Biochemist: A tryptophan sits on a helix at this site, with charged residues nearby. The protein is an antibiotic biosynthesis monooxygenase from Devosia sp., and the binder is a nanobody.

The target sequence is MRFINIWFKCRPGEAEQLLAIFRPMLPWIRARDGVLYFEPSLRDAEPDTVLVSECFASDAAHAAMWATPEFRRVGDALDRLVISRRVDVHHADTVLTDMRGDDPPDAGTGRLPPQTPADPP

The starting nanobody is QVQLVESGGGLVQPGGSLRLSCVASGFTVSAYSINWFRQAPGKEREFVAGVGSYEGTLYYADSVKGRFTVSRDDAKNTVYLQMNSLKPEDTGVYYCKRYDPVRLEELWGQGTQVTVSS

The two are predicted to dock like this:
């Protein structure tokens, strides 16, 4: 799995324009094969910075999204607003997900609450 | 080695014209978005004009529309910025930039100085 954190710095007052480039595209982005999540956000302490957290099943899935005209157009629009960026790339074999609270029980089998707090295997 | 080299800056009077060149080496310029930025002393870098990575869509900042023209010559692997009707506020260092979205890498040129003074 390929995990990417990108911090996009823009000019004062332009962070919402940068988010607006992503927002209408998010359903299309998240539907691409091998996109596990794609999450743009504002940073409270750095109001001119947009963080995009991305996860792809593979390096090939990441490259395949960038080969599309749709996502190339997104990238071209972003590049006009971005004055600097920081990129952290991580690779991992697995993801551990802890789901509690509102998850419905499976049909025919109930999920028991944990007896002690612990990370799931 | 990949690089961008800007040229064509200089001293010009208000109302004059300059043509900047951004020559790319080690990669095909049409495969990337290539954008011109400028930086005046004491100010942040700002977008000026650019050419997109696909059909070569042209983009302009509002402050330069109608005065500046960006173009790309694929045979020369070069992006140009034609600057007409220059104003003192156009003074600054002009940079061209490429972003590689697959490698997640920015490439900047060293810049060329443009000075507009009476």
């Amino acid at each position: 799995m390929r995990f990417i954190n990108i911090w996009f710095k823009c000019r004062p007052g332009e962070a919402e324009q940068l988010l607006a480039i992503f927002r209408p595209m998010l359903p299309w982005i998240r539907a691409r094969d091998g996109v596990l999540y794609f999450e743009p956000s504002l940073r409270d302490a750095e109001p001119d910075t947009v963080l995009v957290s991305e996860c792809f099943a593979s390096d090939a899935a990441h490259a395949a999204m960038w080969a599309t005209p749709e996502f190339r157009r997104v990238g071209d629009a972003l590049d006009r607003l971005v004055i600097s960026r920081r990129v952290d790339v991580h690779h991992a074999d697995t993801v551990l997900t802890d789901m509690r609270g509102d998850d419905p029980p499976d049909a025919g089998t109930g999920r028991l609450p944990p007896q002690t707090p612990a990370d799931p295997p | 080695q990949v690089q961008l080299v800007e040229s064509g800056g200089g001293l010009v009077q208000p109302g004059g014209s300059l043509r900047l060149s951004c020559v790319a080496s080690g990669f095909t310029v049409s495969a990337y978005s290539i954008n011109w930025f400028r930086q005046a002393p004491g100010k942040e870098r700002e977008f000026v004009a650019g050419v997109g990575s696909y059909e070569g869509t042209l983009y302009y900042a509002d402050s330069v529309k109608g005065r500046f023209t960006v173009s790309r010559d694929d045979a020369k692997n070069t992006v140009y910025l034609q600057m007409n009707s220059l104003k003192p506020e156009d003074t600054g260092v002009y940079y061209c930039k490429r972003y590689d979205p697959v490698r997640l890498e920015e490439l900047w040129g060293q810049g060329t100085q443009v000075t507009v003074s009476s």

Structural biologist: That tryptophan is the target's Trp66, numbering sequentially along each chain. All structures and binding effects here are computed, not measured.

Biochemist: Take S53N in the nanobody's CDR2. Ser53 hydrogen-bonds to the target's Asp76 through both backbone and side chain.

Structural biologist: The mutant underperforms the starting design in silico, and its placement becomes uncertain. The longer amide probably cannot reproduce serine's close-range bonding.

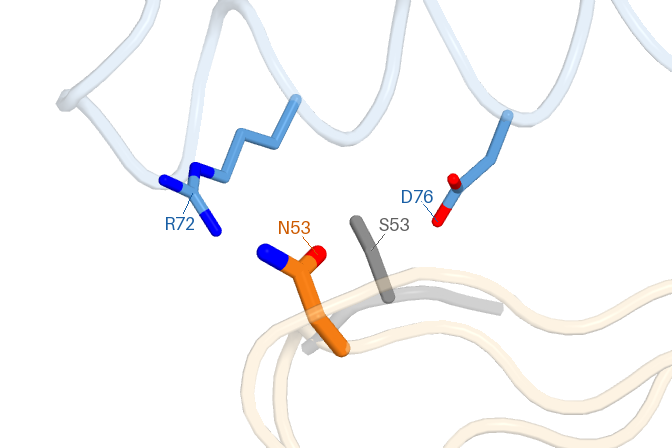
S53N near the target's Arg72 and Asp76, with the old side chain gray, the new one orange and target residues blue. The close-ups each come from a single predicted structure, whose polar contacts are dashed; the text goes by what most predictions agree on, which may be fewer bonds.

Biochemist: What about S33Y in CDR1, where serine rests against the target's Asp76?

Structural biologist: It is inferior to the start by the score, with no reliable binding mode. A ring may be too bulky so close to the helix.

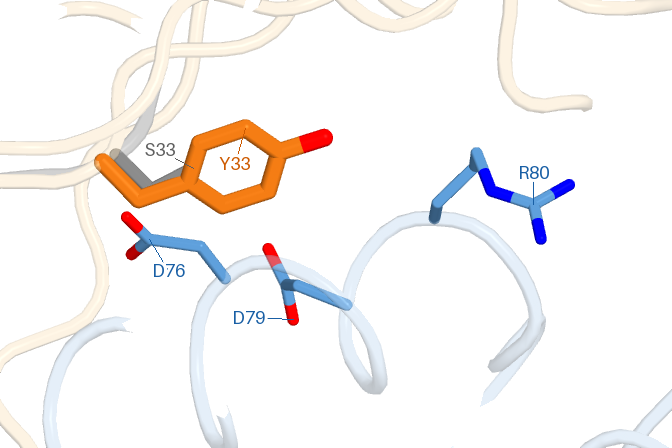
S33Y with the target's Asp76, Asp79 and Arg80.

Biochemist: In CDR3, Glu106 lies along the target's Arg85 and forms a salt bridge with it. What does E106D do?

Structural biologist: The calculation favors it, making it the current lead. Asp106 keeps both interactions, despite approaching the like charge of the target's Asp79. Perhaps the shorter side chain holds the bridge with less flexibility to lose.

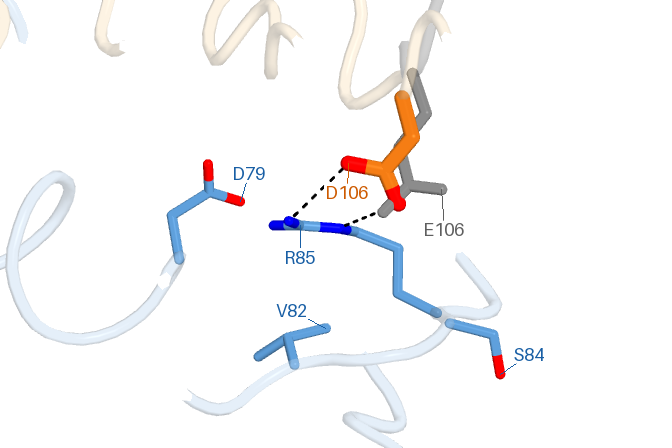
E106D with the target's Asp79 and Arg85.

Biochemist: And D106S, replacing that bridging aspartate?

Structural biologist: That is predicted to be very damaging, and no dependable pose emerges. Both acids pair with Arg85, so the missing charge is the likely cause.

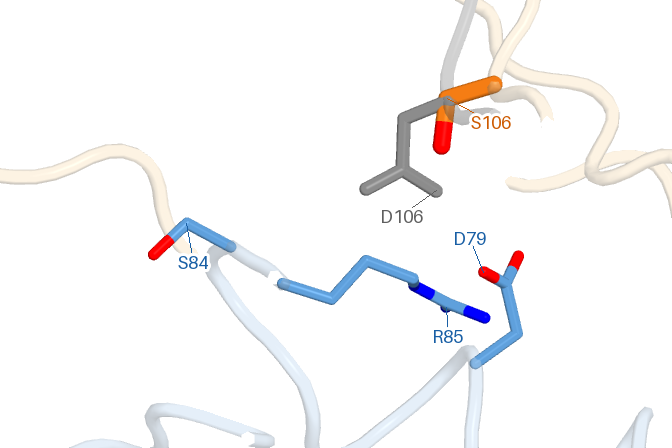
D106S with the target's Asp79, Ser84 and Arg85.

Biochemist: Tyr59 in CDR2 leans on the target's Arg80. How does Y59R fare?

Structural biologist: It is strongly disfavored, leaving the docking unresolved. An aromatic ring can stack on arginine, whereas another positive charge would probably repel it.

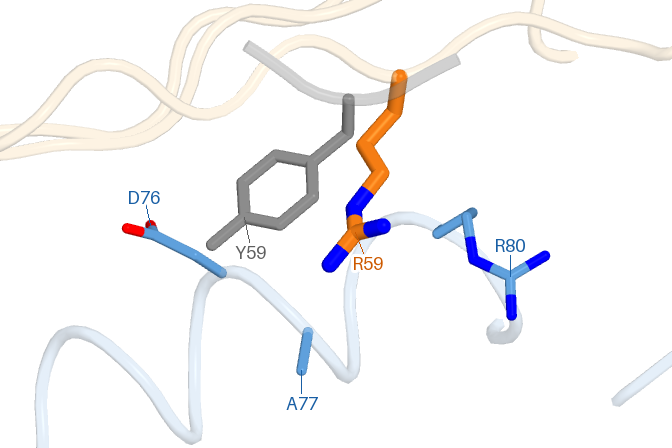
Y59R with the target's Asp76 and Arg80.

Biochemist: Pro101 in CDR3 sits against the target's Trp66. What happens with P101V?

Structural biologist: The mutant badly underperforms the current lead in silico. Its position is uncertain, so I can only suggest that branched valine fits this part of the loop poorly.

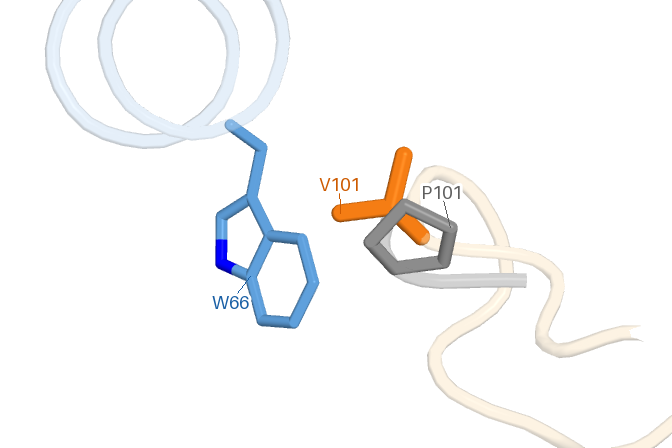
P101V with the target's Trp66.

Biochemist: Y99G removes a CDR3 ring that contacts the target's Trp66 and Arg85. What follows?

Structural biologist: It is superior by the score and joins Asp106 in the current lead. Gly99 merely grazes the target's Asp79. The nanobody also loses Asn35's hydrogen bond and Lys97's salt bridge to Asp79, and Glu55's bridge to Arg73. The contacts don't explain the gain, though glycine may let the loop settle differently.

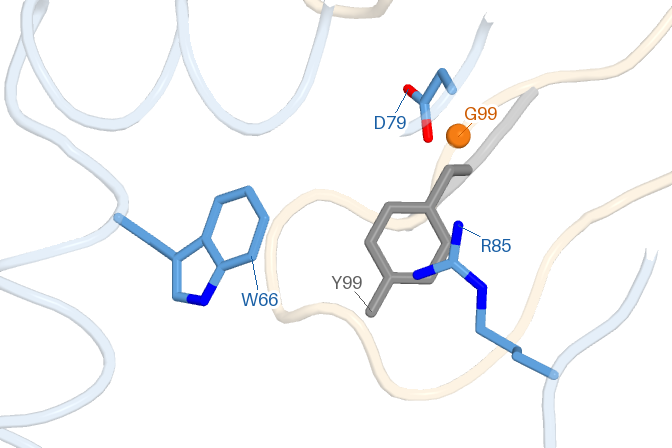
Y99G with the target's Trp66, Asp79 and Arg85.

Biochemist: Pro101 now only brushes Trp66. What about P101M?

Structural biologist: The calculation disfavors it. Methionine reaches the target's Phe8 and Gly75, but those contacts apparently do not repay the cost of a long, flexible, nonpolar side chain.

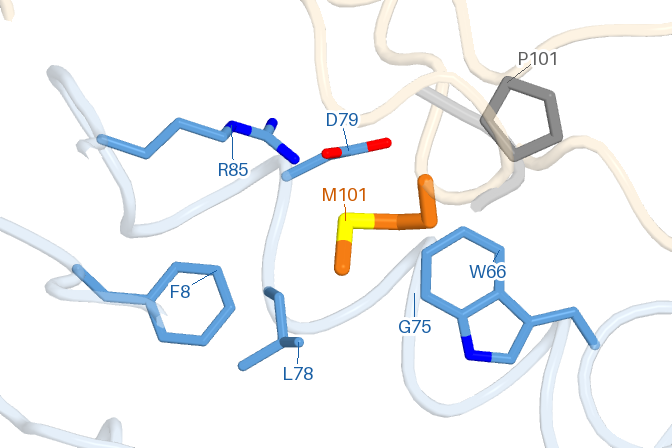
P101M with the target's Phe8, Trp66 and Gly75.

Biochemist: Asn35 in CDR1 lightly touches the target's Asp79 and Arg80. Does N35Q matter?

Structural biologist: It is far inferior by the score, and the complex is no longer well defined. The amide is retained, so the extra length is the likely problem.

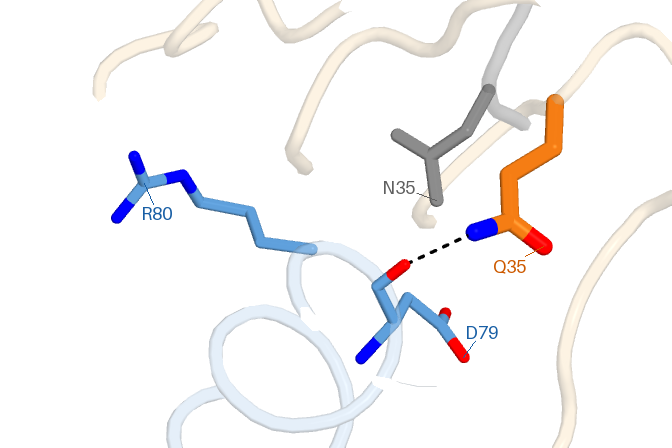
N35Q with the target's Asp79 and Arg80.

Biochemist: Consider S53R, at the serine bonded to the target's Asp76.

Structural biologist: It is predicted to be highly damaging, with no trustworthy placement. Arginine could pair with aspartate in principle, but together with the asparagine result, this suggests there is room only for something small.

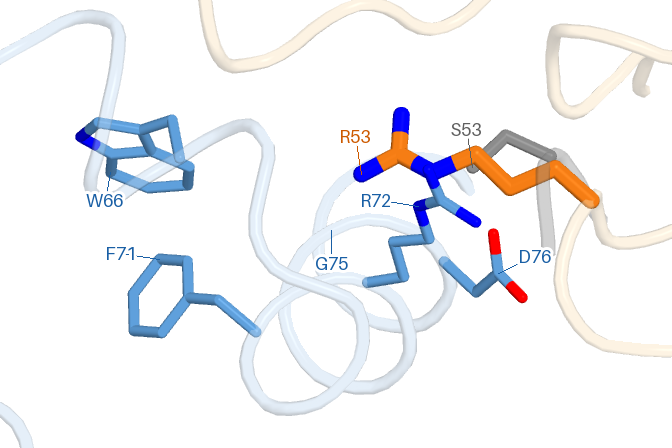
S53R with the target's Trp66, Arg72 and Asp76.

Biochemist: Arg103 in CDR3 has no consistent contact with the target. What does R103L do?

Structural biologist: It underperforms by a wide margin in silico. Leucine makes no lasting contact either, yet the nanobody's Glu46 loses its packing and salt bridge with Arg11, and Lys97 its hydrogen bond to the Val82 backbone. The effect seems indirect, perhaps through loop shape.

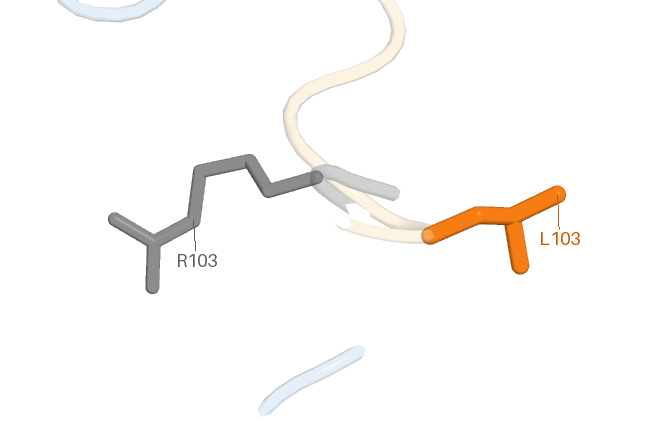
R103L, with the old binder laid onto the new pose and no target residue close enough to draw.

Biochemist: In the current lead, Ser33 touches the target's Asp76 and Asp79. How does S33Y fare in this background?

Structural biologist: Here it is heavily disfavored, again without a credible pose. Crowding against the helix would account for both results.

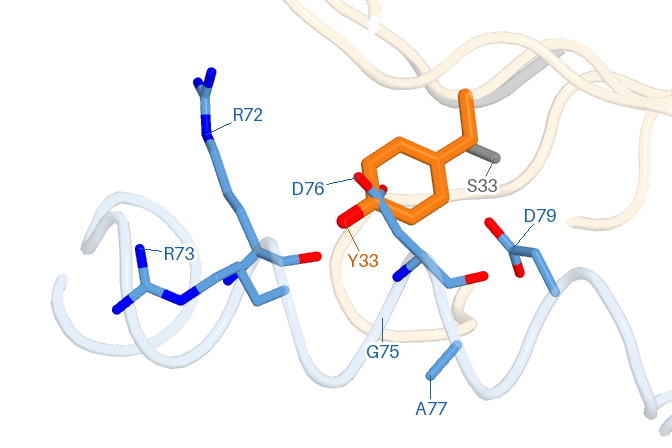
S33Y laid onto the earlier design's pose, with the target's Asp76 and Asp79.

Biochemist: And P101N, replacing the proline that skims Trp66?

Structural biologist: That is predicted to be highly advantageous, and it becomes the current lead. Asn101 nestles against Trp66 and hydrogen-bonds to the target's Asp79 and Arg85. Elsewhere, the nanobody's Tyr54 gains a hydrogen bond to Arg73, and Leu104 meets His62. An amide both donates and accepts hydrogen bonds, which probably suits these opposite charges as the side chains of proline, valine and methionine cannot.

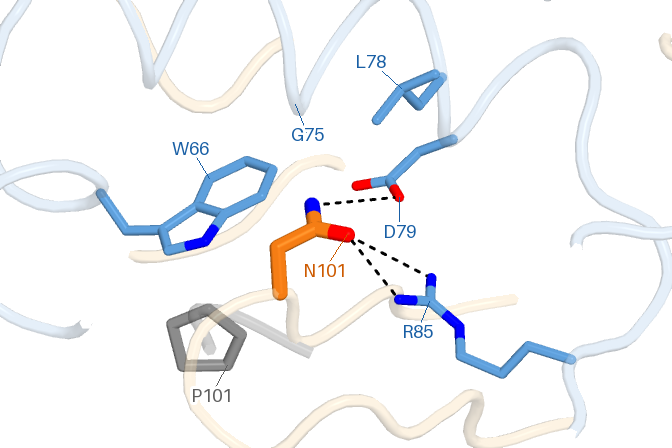
P101N with the target's Trp66, Asp79 and Arg85.

Biochemist: G99Y restores the original tyrosine where glycine just reaches the target's Asp79 and Arg85. What then?

Structural biologist: The mutant is much inferior by the score, and its docking is unclear. Tyrosine was compatible with a bound pose alongside Pro101, but it may now compete with Asn101 for the space by Trp66 and Arg85.

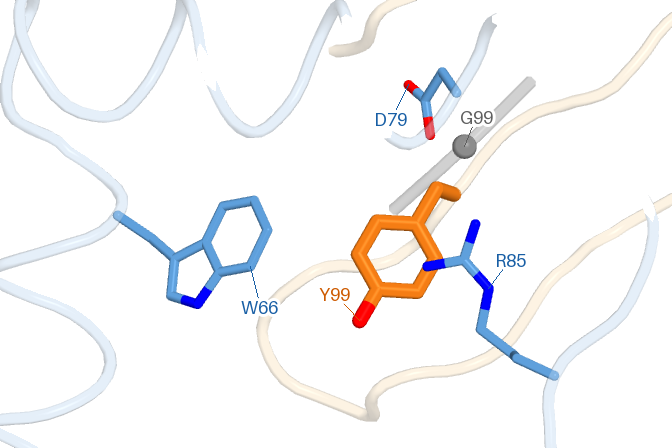
G99Y with the target's Trp66, Asp79 and Arg85.

Biochemist: Next door, Asp100 has only a glancing contact with the target's Arg85. What about D100E?

Structural biologist: The calculation strongly disfavors it. Glu100 just brushes Asp79, while hydrogen bonds disappear from the nanobody's Asn101 to Asp79, Tyr54 to Arg73, and Ser53's backbone to Arg72. The longer side chain may distort CDR3 and shift the whole binder.

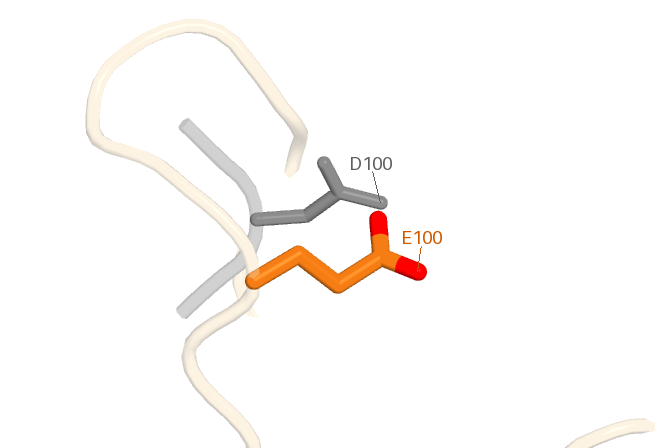
D100E, with no target residue close enough to draw.

Biochemist: Ser33 now hydrogen-bonds to the target's Asp79 while resting on Asp76. How about S33I?

Structural biologist: It greatly underperforms in silico, and no convincing arrangement is found. Isoleucine lacks the hydroxyl and, like tyrosine, probably brings too much bulk between these aspartates.

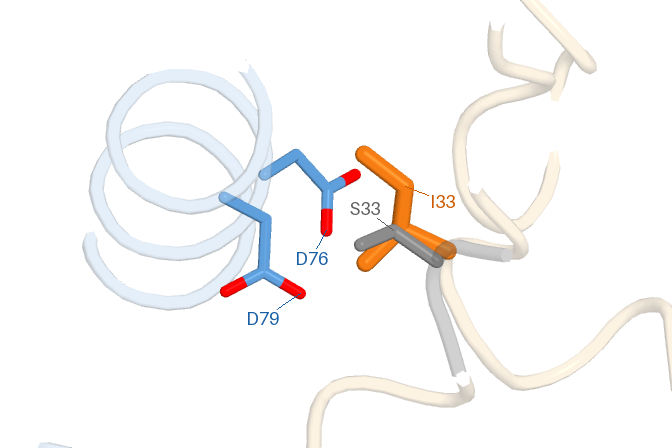
S33I with the target's Asp76 and Asp79.

Biochemist: Val102 in CDR3 lies against the target's Trp66. What does V102I do?

Structural biologist: It is predicted to be tolerated, scoring about level, so the current lead keeps valine. Isoleucine retains Trp66 and adds Ala63, while the nanobody's Leu104 loses touch with Ile6. The gain and loss may cancel.

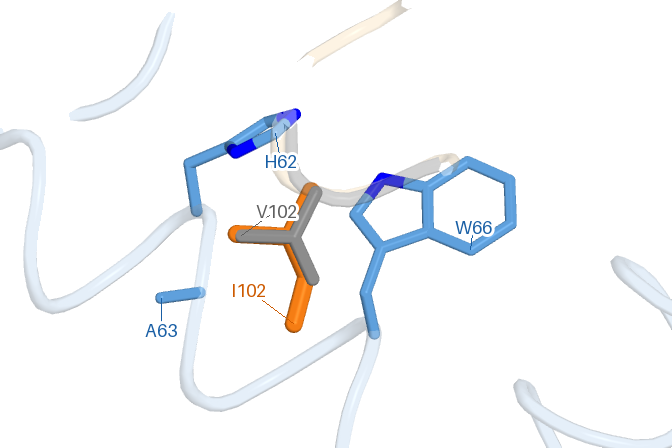
V102I with the target's His62, Ala63 and Trp66.

Biochemist: Which design comes out best overall?

Structural biologist: The one carrying the changes E106D, Y99G and P101N, all in CDR3. It is far superior to the start by the score, with a confidently predicted interface.

Its sequence is QVQLVESGGGLVQPGGSLRLSCVASGFTVSAYSINWFRQAPGKEREFVAGVGSYEGTLYYADSVKGRFTVSRDDAKNTVYLQMNSLKPEDTGVYYCKRGDNVRLEDLWGQGTQVTVSS

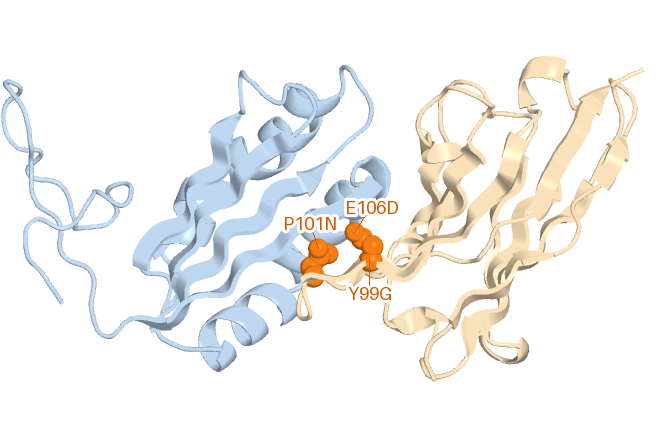
The whole final complex, with the target pale blue, the binder pale orange and side chains that differ from the start as orange spheres.

Biochemist: So what does this target want from a binder?

Structural biologist: The predictions favor compact polar side chains facing its charged residues. The nanobody's Asn101 links the target's Asp79 and Arg85, with glycine at 99 apparently leaving it room. Position 106 calls for an acid to meet Arg85, preferably aspartate. Ser33, Asn35 and Ser53 supply short-range hydrogen bonds to the Asp76 and Asp79 stretch of helix.

Around these, the calculation favors the aromatic Tyr59 on the target's Arg80, and valine or isoleucine at 102 on Trp66. Other modelled contacts are untested by any change: the nanobody's Leu104 meets Ile4, Ile6, His62 and Val87, Tyr54 meets Pro69 and Arg73, and Lys97 bonds to the backbone at Asp79 and Val82. In the framework, Phe37 and Phe47 flank Arg80, Trp108 touches Ile83, and Glu44 and Glu46 pair with Lys9 and Arg11.

The predictions argue against enlarging binder positions 33, 35 and 53, placing arginine opposite Arg80, removing the charge at 106, or putting a ring at 99 alongside Asn101. They also favor keeping Asp100 and Arg103, which seem to support the interface while making little or no contact themselves.